Substitutions in a minibinder against a winged helix-turn-helix regulator

The binder covers a mostly helical surface on a winged helix-turn-helix transcriptional regulator from Hyphomicrobiales. The surface mixes polar, nonpolar and positively charged side chains and takes in an adjoining loop. Nothing here has been made or assayed, and all structures and binding effects are predictions.

Target sequence: MKPPPQYRVSCAADDEALARTAKALAHPARLALLRALSAERCCCGHLVRDLSQRDMTLAQSTVSQHLRVLVDAGLVTRTTCGVESYFNVNASALAAALDAFSTLKTSGAAETLPATQSFKKA

Starting binder, 77 residues: SLPSRAEYRERIERIAEEVLRLVARYMDEEEQRKYRRQFQDFLEFLDESEEENLAEAYQDFEKFVLSVLAAIEEKAQ

Predicted structure:
């Protein structure tokens, strides 16, 4: 039985899990990889070429390193087909991460919280 | 007895200096700039890596070095 993802959104978001996600996103090459993968599923060779077109001339092993960071964070999935690996964005994980980041809004944005008042302290 | 982060970093820097001398000898300025940037990318990745991942990061660096040496060898022939 596999554990569920650690980054489920709650009122008291898990700051440790959110920090791990933020660390995985904190590199221009990893953001570019996520944009490329959002357009279509890609193997590592296509991603190297796509980044090169964006003036990011990275060695293939460096691109593989960045993909591994994204996979380990649960933001990208890896599927092996024959001798090649293909990568996809984990859309539900990315959406959950974006929701978790939205919880960092200031207290002045309380209207973004659920409308139920039973959760407020007496 | 695994190497420390500082030891891995010094190994990468020393290897980069030696390989980049060969690159400067056999390859043009655009290729020299590309490889210098790529060695810097590996140092940045090592600095970002957690302690338990340093050995794997260094193995990836070794694969890169072998590919650069193979490219230099082709130019020298």
């Amino acid at each position: 039985m596999k554990p569920p993802p650690q980054y489920r959104v709650s009122c008291a978001a898990d700051d440790e899990a959110l920090a791990r996600t933020a660390k995985a996103l904190a590199h221009p090459a990893r953001l570019a990889l996520l944009r490329a993968l959002s357009a279509e599923r890609c193997c590592c060779g296509h991603l190297v070429r796509d980044l090169s077109q964006r003036d990011m001339t990275l060695a293939q092993s460096t691109v593989s390193q960045h993909l591994r960071v994204l996979v380990d964070a649960g933001l990208v999935t890896r599927t092996t087909c024959g001798v090649e690996s293909y990568f996809n964005v984990n859309a539900s994980a990315l959406a959950a991460a974006l929701d978790a980041f939205s919880t960092l809004k200031t207290s002045g944005a309380a209207e973004t919280l659920p409308a139920t008042q039973s959760f407020k302290k007496a | 007895s695994l190497p420390s982060r500082a030891e891995y970093r010094e190994r990468i820097e020393r290897i980069a200096e030696e390989v980049l001398r060969l690159v400067a000898r056999y390859m043009d300025e655009e290729e020299q700039r590309k490889y210098r940037r790529q060695f810097q990318d590996f140092l940045e990745f090592l600095d970002e890596s957690e302690e338990e991942n340093l050995a794997e990061a260094y193995q990836d660096f070794e694969k890169f070095v072998l590919s650069v040496l193979a490219a230099i060898e082709e130019k020298a022939q």

At the start, binder helices 2 and 3 supply most of the interface. Binder Lys34, Gln38, Asp41 and Phe64 meet the target loop from Thr57 to Ala59, while Phe42 and Phe45 rest against target Gln65. Acidic binder residues pair with target Lys23, Arg30 and Arg68. Each variant is built on and compared with the template, the best design up to that point.

1. Glu10→Ala in helix 1 and Ser67→Asp in helix 3 together come out ahead in the prediction. Neither position holds a steady target contact before or after. Elsewhere, binder Phe42 gains packing on target Ala59, and binder Asp41 loses it on target Leu58. The gain cannot be assigned to either substitution, and both enter the template.

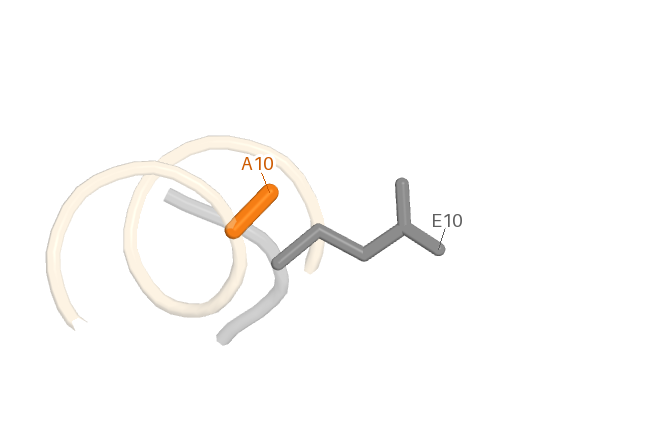
Glu10→Ala, with no target residue near enough to draw; close-ups show the old side chain in gray, the new one in orange and target residues in blue. Only one of the repeated predictions is pictured each time, with dashes for its possible hydrogen bonds; the discussion ignores those that don't recur across predictions.

2. Ala57→Val in helix 3 is expected to give a much stronger binder. Alanine grazes target Gln65; valine grazes Arg68 as well, and the pose shifts. Binder Gln38 trades packing on target Ala59 for a hydrogen bond to its backbone and packing on Leu58. Binder Phe42 leaves target Ala59, binder Glu48 loses its salt bridge to target Arg30, and binder Glu30 approaches the like-charged target Asp55. The branched side chain probably helps by reseating the binder, since its own contacts are light. Val57 is kept.

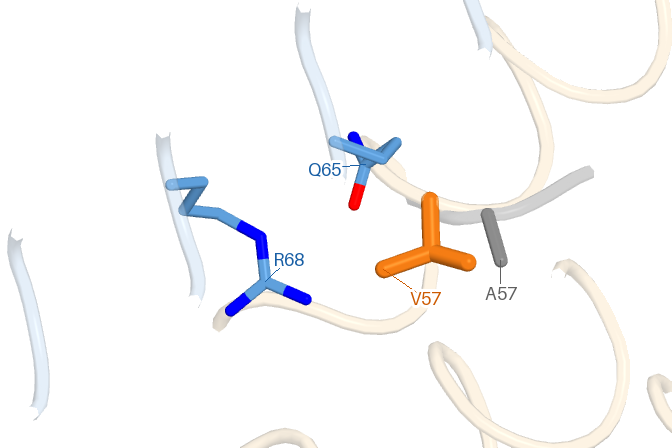
Ala57→Val with target Gln65 and Arg68.

3. Arg21→Pro in helix 1 is predicted to be helpful and joins the template. Neither residue makes lasting contact with the target, so the contacts offer no explanation. Proline usually disrupts helices, which makes this a poor basis for a general rule.

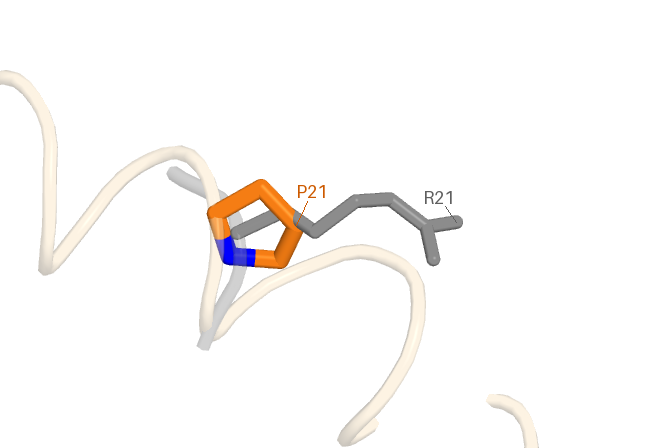
Arg21→Pro, with no target residue close enough to draw.

4. Asp28→Ser, in the loop before helix 2, is predicted to be harmless but brings no gain. The position stays clear of the target with or without its charge, and the template retains Asp28.

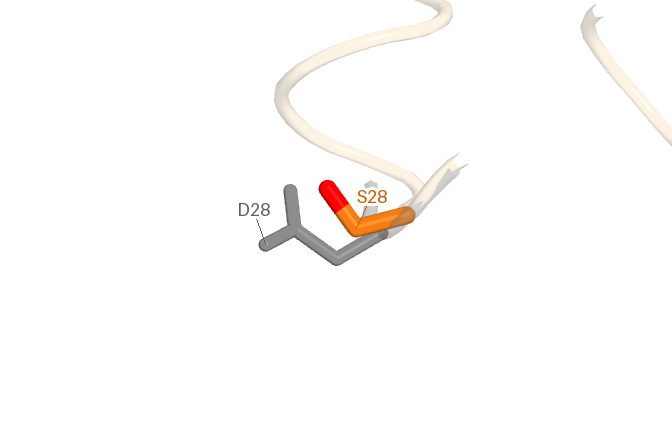
Asp28→Ser, with no target residue within drawing range.

5. With Arg37→Met in helix 2, the prediction is essentially unchanged. A glancing contact with target His27 gives way to an equally faint one with Leu58. Methionine suits a leucine neighbor chemically, but apparently touches too lightly to matter. Arg37 stays.

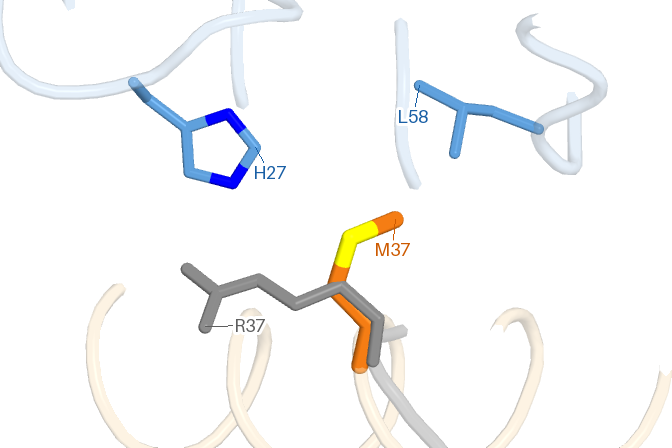
Arg37→Met with target His27 and Leu58.

6. Ser49→Glu, in the loop after helix 2, comes out behind in the prediction. Serine hydrogen-bonds to target Arg68; glutamate forms a salt bridge with it but also lies near target Asp72. Binder Asn53 and Glu56 gain packing and a salt bridge, respectively, with the same arginine. Repulsion from Asp72 may outweigh these additions. Ser49 is retained.

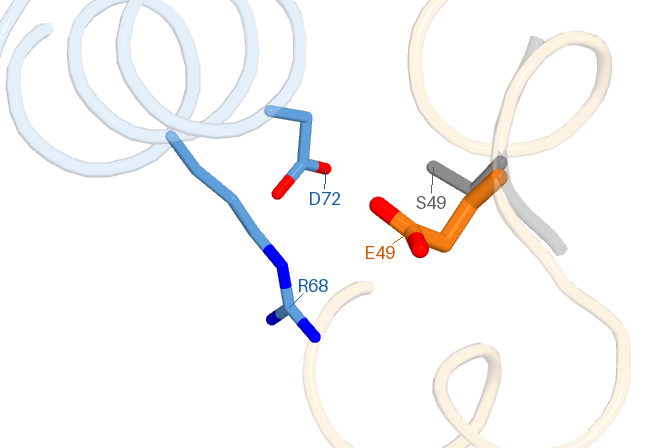
Ser49→Glu with target Arg68 and Asp72.

7. Phe42→Leu in helix 2 is predicted to be severely damaging. The phenylalanine lies against target Ser61, Thr62 and Gln65, whereas the leucine variant cannot be placed reliably on the target. Hydrophobicity alone seems insufficient where a broad, flat ring spanned these residues. The substitution is discarded.

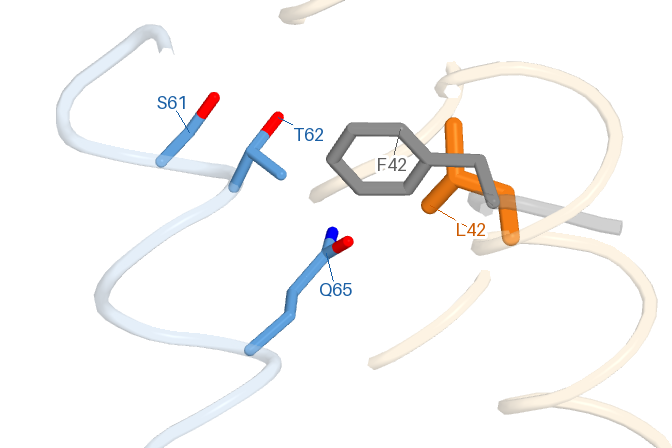
Phe42→Leu with target Ser61, Thr62 and Gln65.

8. The Phe45→Met variant, altered one turn further along helix 2, is expected to be a far weaker binder. Phe45 nestles among target Thr62, Gln65, His66 and Val69, and with methionine no dependable binding mode emerges. A slim, flexible chain probably cannot fill the space as the ring does. Phe45 remains.

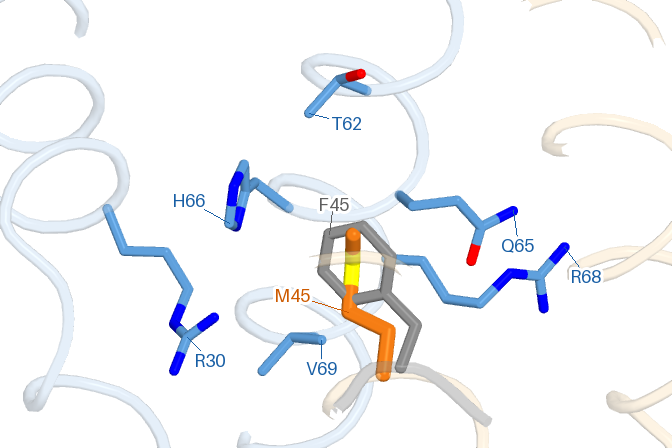
Phe45→Met with target Arg30, Thr62, Gln65, His66, Arg68 and Val69.

9. Asp60→Trp in helix 3 falls far behind in the prediction. Aspartate fits against target Ser61 and Gln65, with a backbone hydrogen bond to the former and a further hydrogen bond to the latter. Tryptophan touches both and adds Ser64, but the hydrogen bonds disappear. Extra bulk appears to be a poor exchange for polar pairing, and Asp60 stays.

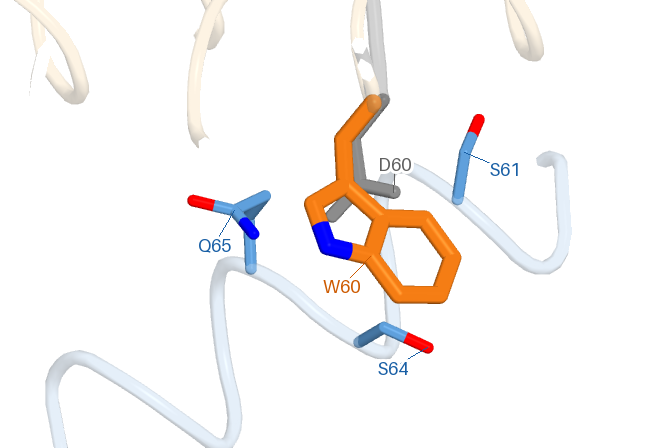
Asp60→Trp with target Ser61, Ser64 and Gln65.

10. Arg37→Gln is predicted to be tolerated, without benefit. Glutamine brushes target His27 just as arginine does, suggesting that charge matters little at this edge of helix 2. The template is unchanged.

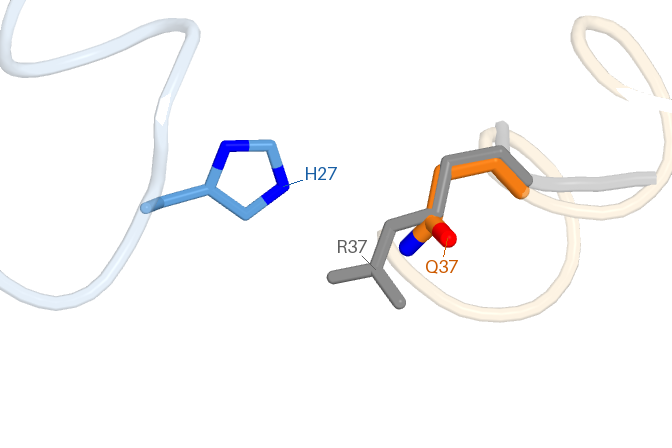
Arg37→Gln with target His27.

11. Gln38→Pro in helix 2, combined with Asp67→Thr in helix 3, is predicted to be very harmful. Gln38 contacts target Leu58 and Thr62 and hydrogen-bonds to Thr62 and the Ala59 backbone; proline keeps only the packing on Thr62. Position 67 loses a faint contact with target Ala59. Lost hydrogen bonds and helix strain from proline are plausible causes, although the two substitutions are not separated. Neither is kept.

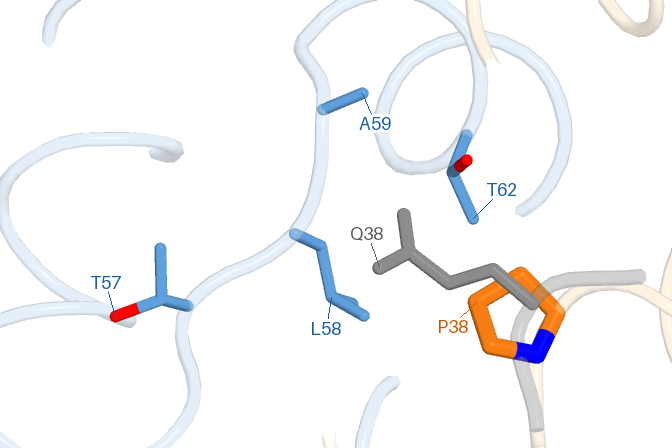
Gln38→Pro with target Thr57, Leu58, Ala59 and Thr62.

12. Arg37→Met with Glu50→Ala comes out level with the template in the prediction. Met37 skims target Leu58 as well as His27. Loop residue Glu50, paired with target Lys23 in the starting design, has no steady contact in the template, and alanine makes none either. Both side chains seem dispensable, but the pair is not adopted.

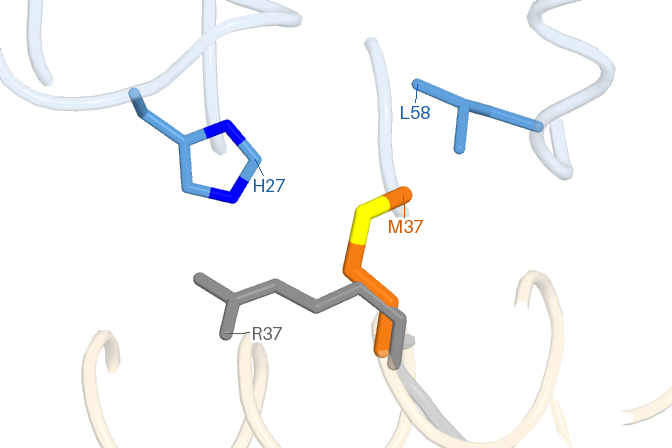
Arg37→Met with target His27 and Leu58.

13. Glu48→Ala, at the end of helix 2, is expected to yield a weaker binder. Glutamate leans on target Lys23, which alanine does not reach. Both its length and its negative charge plausibly suit the lysine, and Glu48 is retained.

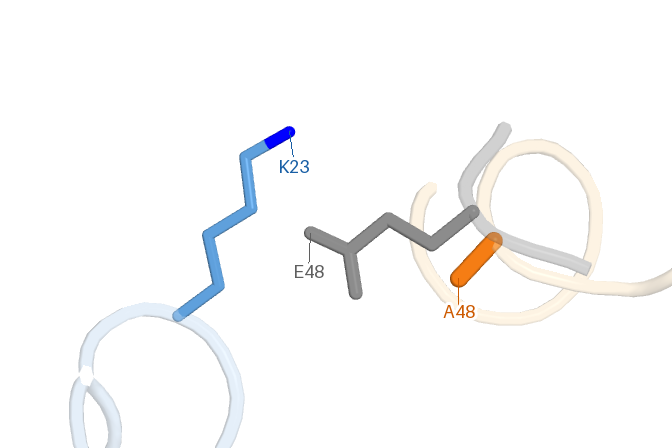
Glu48→Ala with target Lys23.

14. For Lys34→Phe in helix 2, the predicted effect is highly damaging. A salt bridge with target Asp55 is replaced by packing on Met56. A rigid, nonpolar ring may fit poorly beside this loop, with its acidic side chain and polar backbone. The template keeps Lys34.

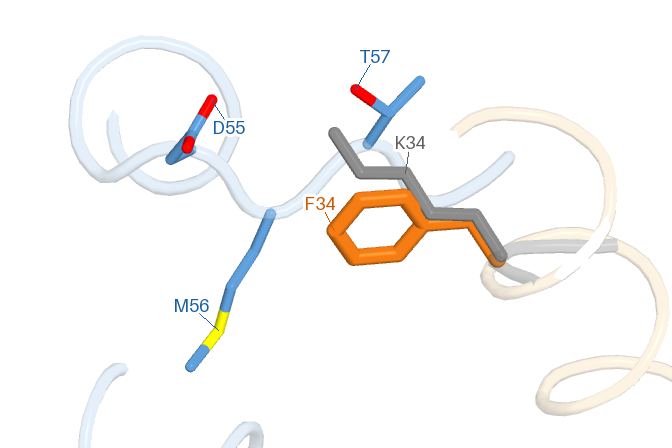
Lys34→Phe with target Asp55, Met56 and Thr57.

15. Glu30→Asp and Glu48→Lys, at opposite ends of helix 2, are together expected to give a much weaker binder. In the template, Glu30 sits near target Asp55 and Glu48 against target Lys23; the variant has no trustworthy placement. Lys48 would bring positive charge toward target Lys23 and Arg30, a likely penalty, but an effect of Asp30 cannot be excluded. Both are dropped.

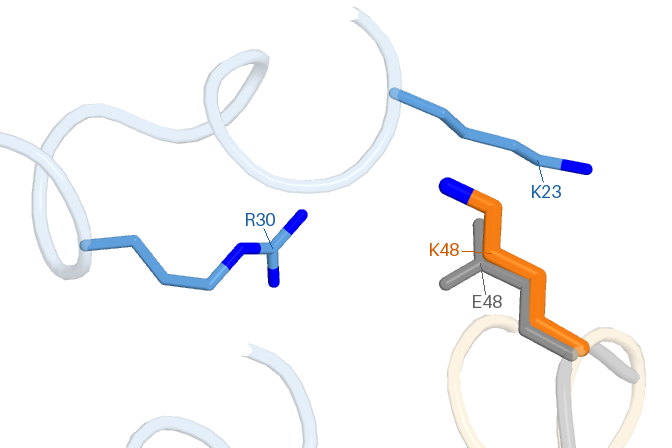
Glu48→Lys, with the variant laid onto the earlier design's pose, beside target Lys23 and Arg30.

16. Lys34→Ser is predicted to be advantageous. The salt bridge to target Asp55 is lost, and serine instead hydrogen-bonds to the backbone of target Thr57. Given the phenylalanine result, this part of helix 2 appears to favor a small polar residue that can sit close to the loop, with positive charge unnecessary. Ser34 enters the template.

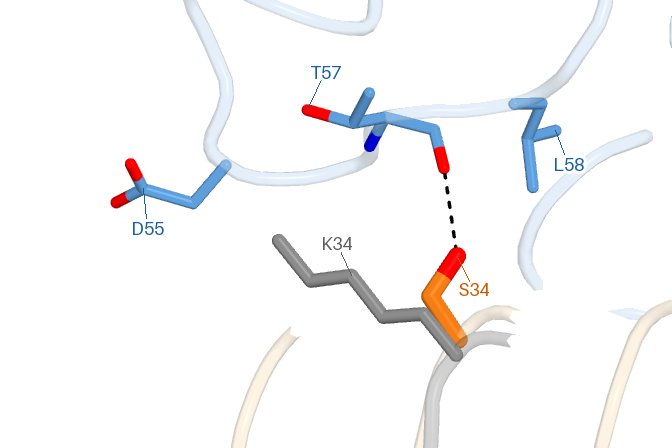
Lys34→Ser with target Asp55, Thr57 and Leu58.

17. Phe42→His in helix 2 comes out behind in the prediction. Histidine hydrogen-bonds to target Thr62 but gives up the packing on Ser61, Thr62 and Gln65. Binder Asp60 loses its hold on target Ser61, and at target Arg68 a salt bridge from binder Glu56 appears as the hydrogen bond from Ser49 is lost. Together with the leucine result, this suggests a need for a ring that is both large and nonpolar. Phe42 stays.

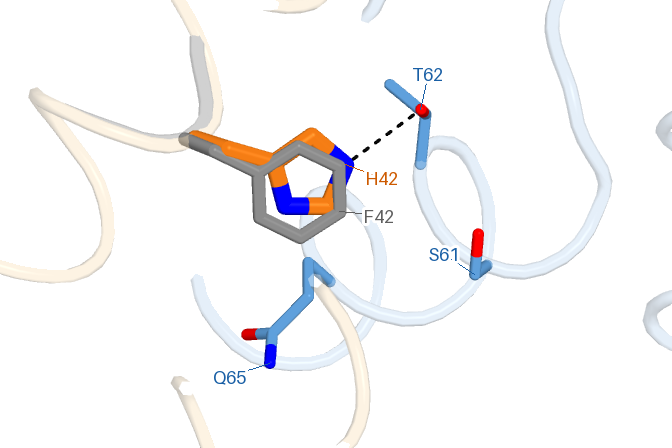
Phe42→His with target Ser61, Thr62 and Gln65.

The best design overall is variant 16, which carries Glu10→Ala, Arg21→Pro, Lys34→Ser, Ala57→Val and Ser67→Asp. It is expected to be a much stronger binder than the starting design, and its interface is modelled with confidence.

Final binder: SLPSRAEYRARIERIAEEVLPLVARYMDEEEQRSYRRQFQDFLEFLDESEEENLAEVYQDFEKFVLDVLAAIEEKAQ

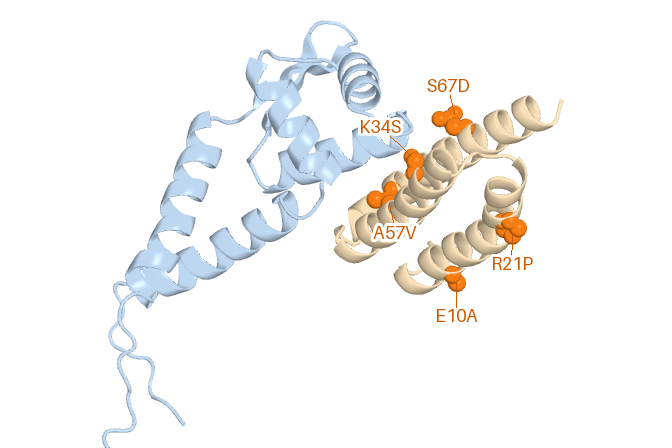
The whole final complex, with the target in pale blue, the binder in pale orange and side chains that differ from the start as orange spheres.

Against this target, the predictions favor phenylalanines at binder positions 42 and 45, covering the target helix from Ser61 to Val69, surrounded by well-fitted polar groups. Binder Asp60 hydrogen-bonds to target Ser61 and Gln65, while binder Ser34 and Gln38 engage the target backbone at Thr57 and Ala59. At the margins, acidic Glu48 suits target Lys23, neutral Ser49 suits target Arg68, and small, branched Val57 appears to improve the pose. Binder Asp41, against target His27 and His66, and binder Phe64, against target Ala59 and Ser61, complete the interface but are not varied. Binder positions 28, 37 and 50 accept the replacements tried.

The predictions disfavor smaller or more flexible substitutes for Phe42 and Phe45, bulky rings at binder positions 34 and 60, alanine at 48, and glutamate at 49 near target Asp72. Proline at 38 and lysine at 48 are also suspect, although each is seen only alongside a second substitution.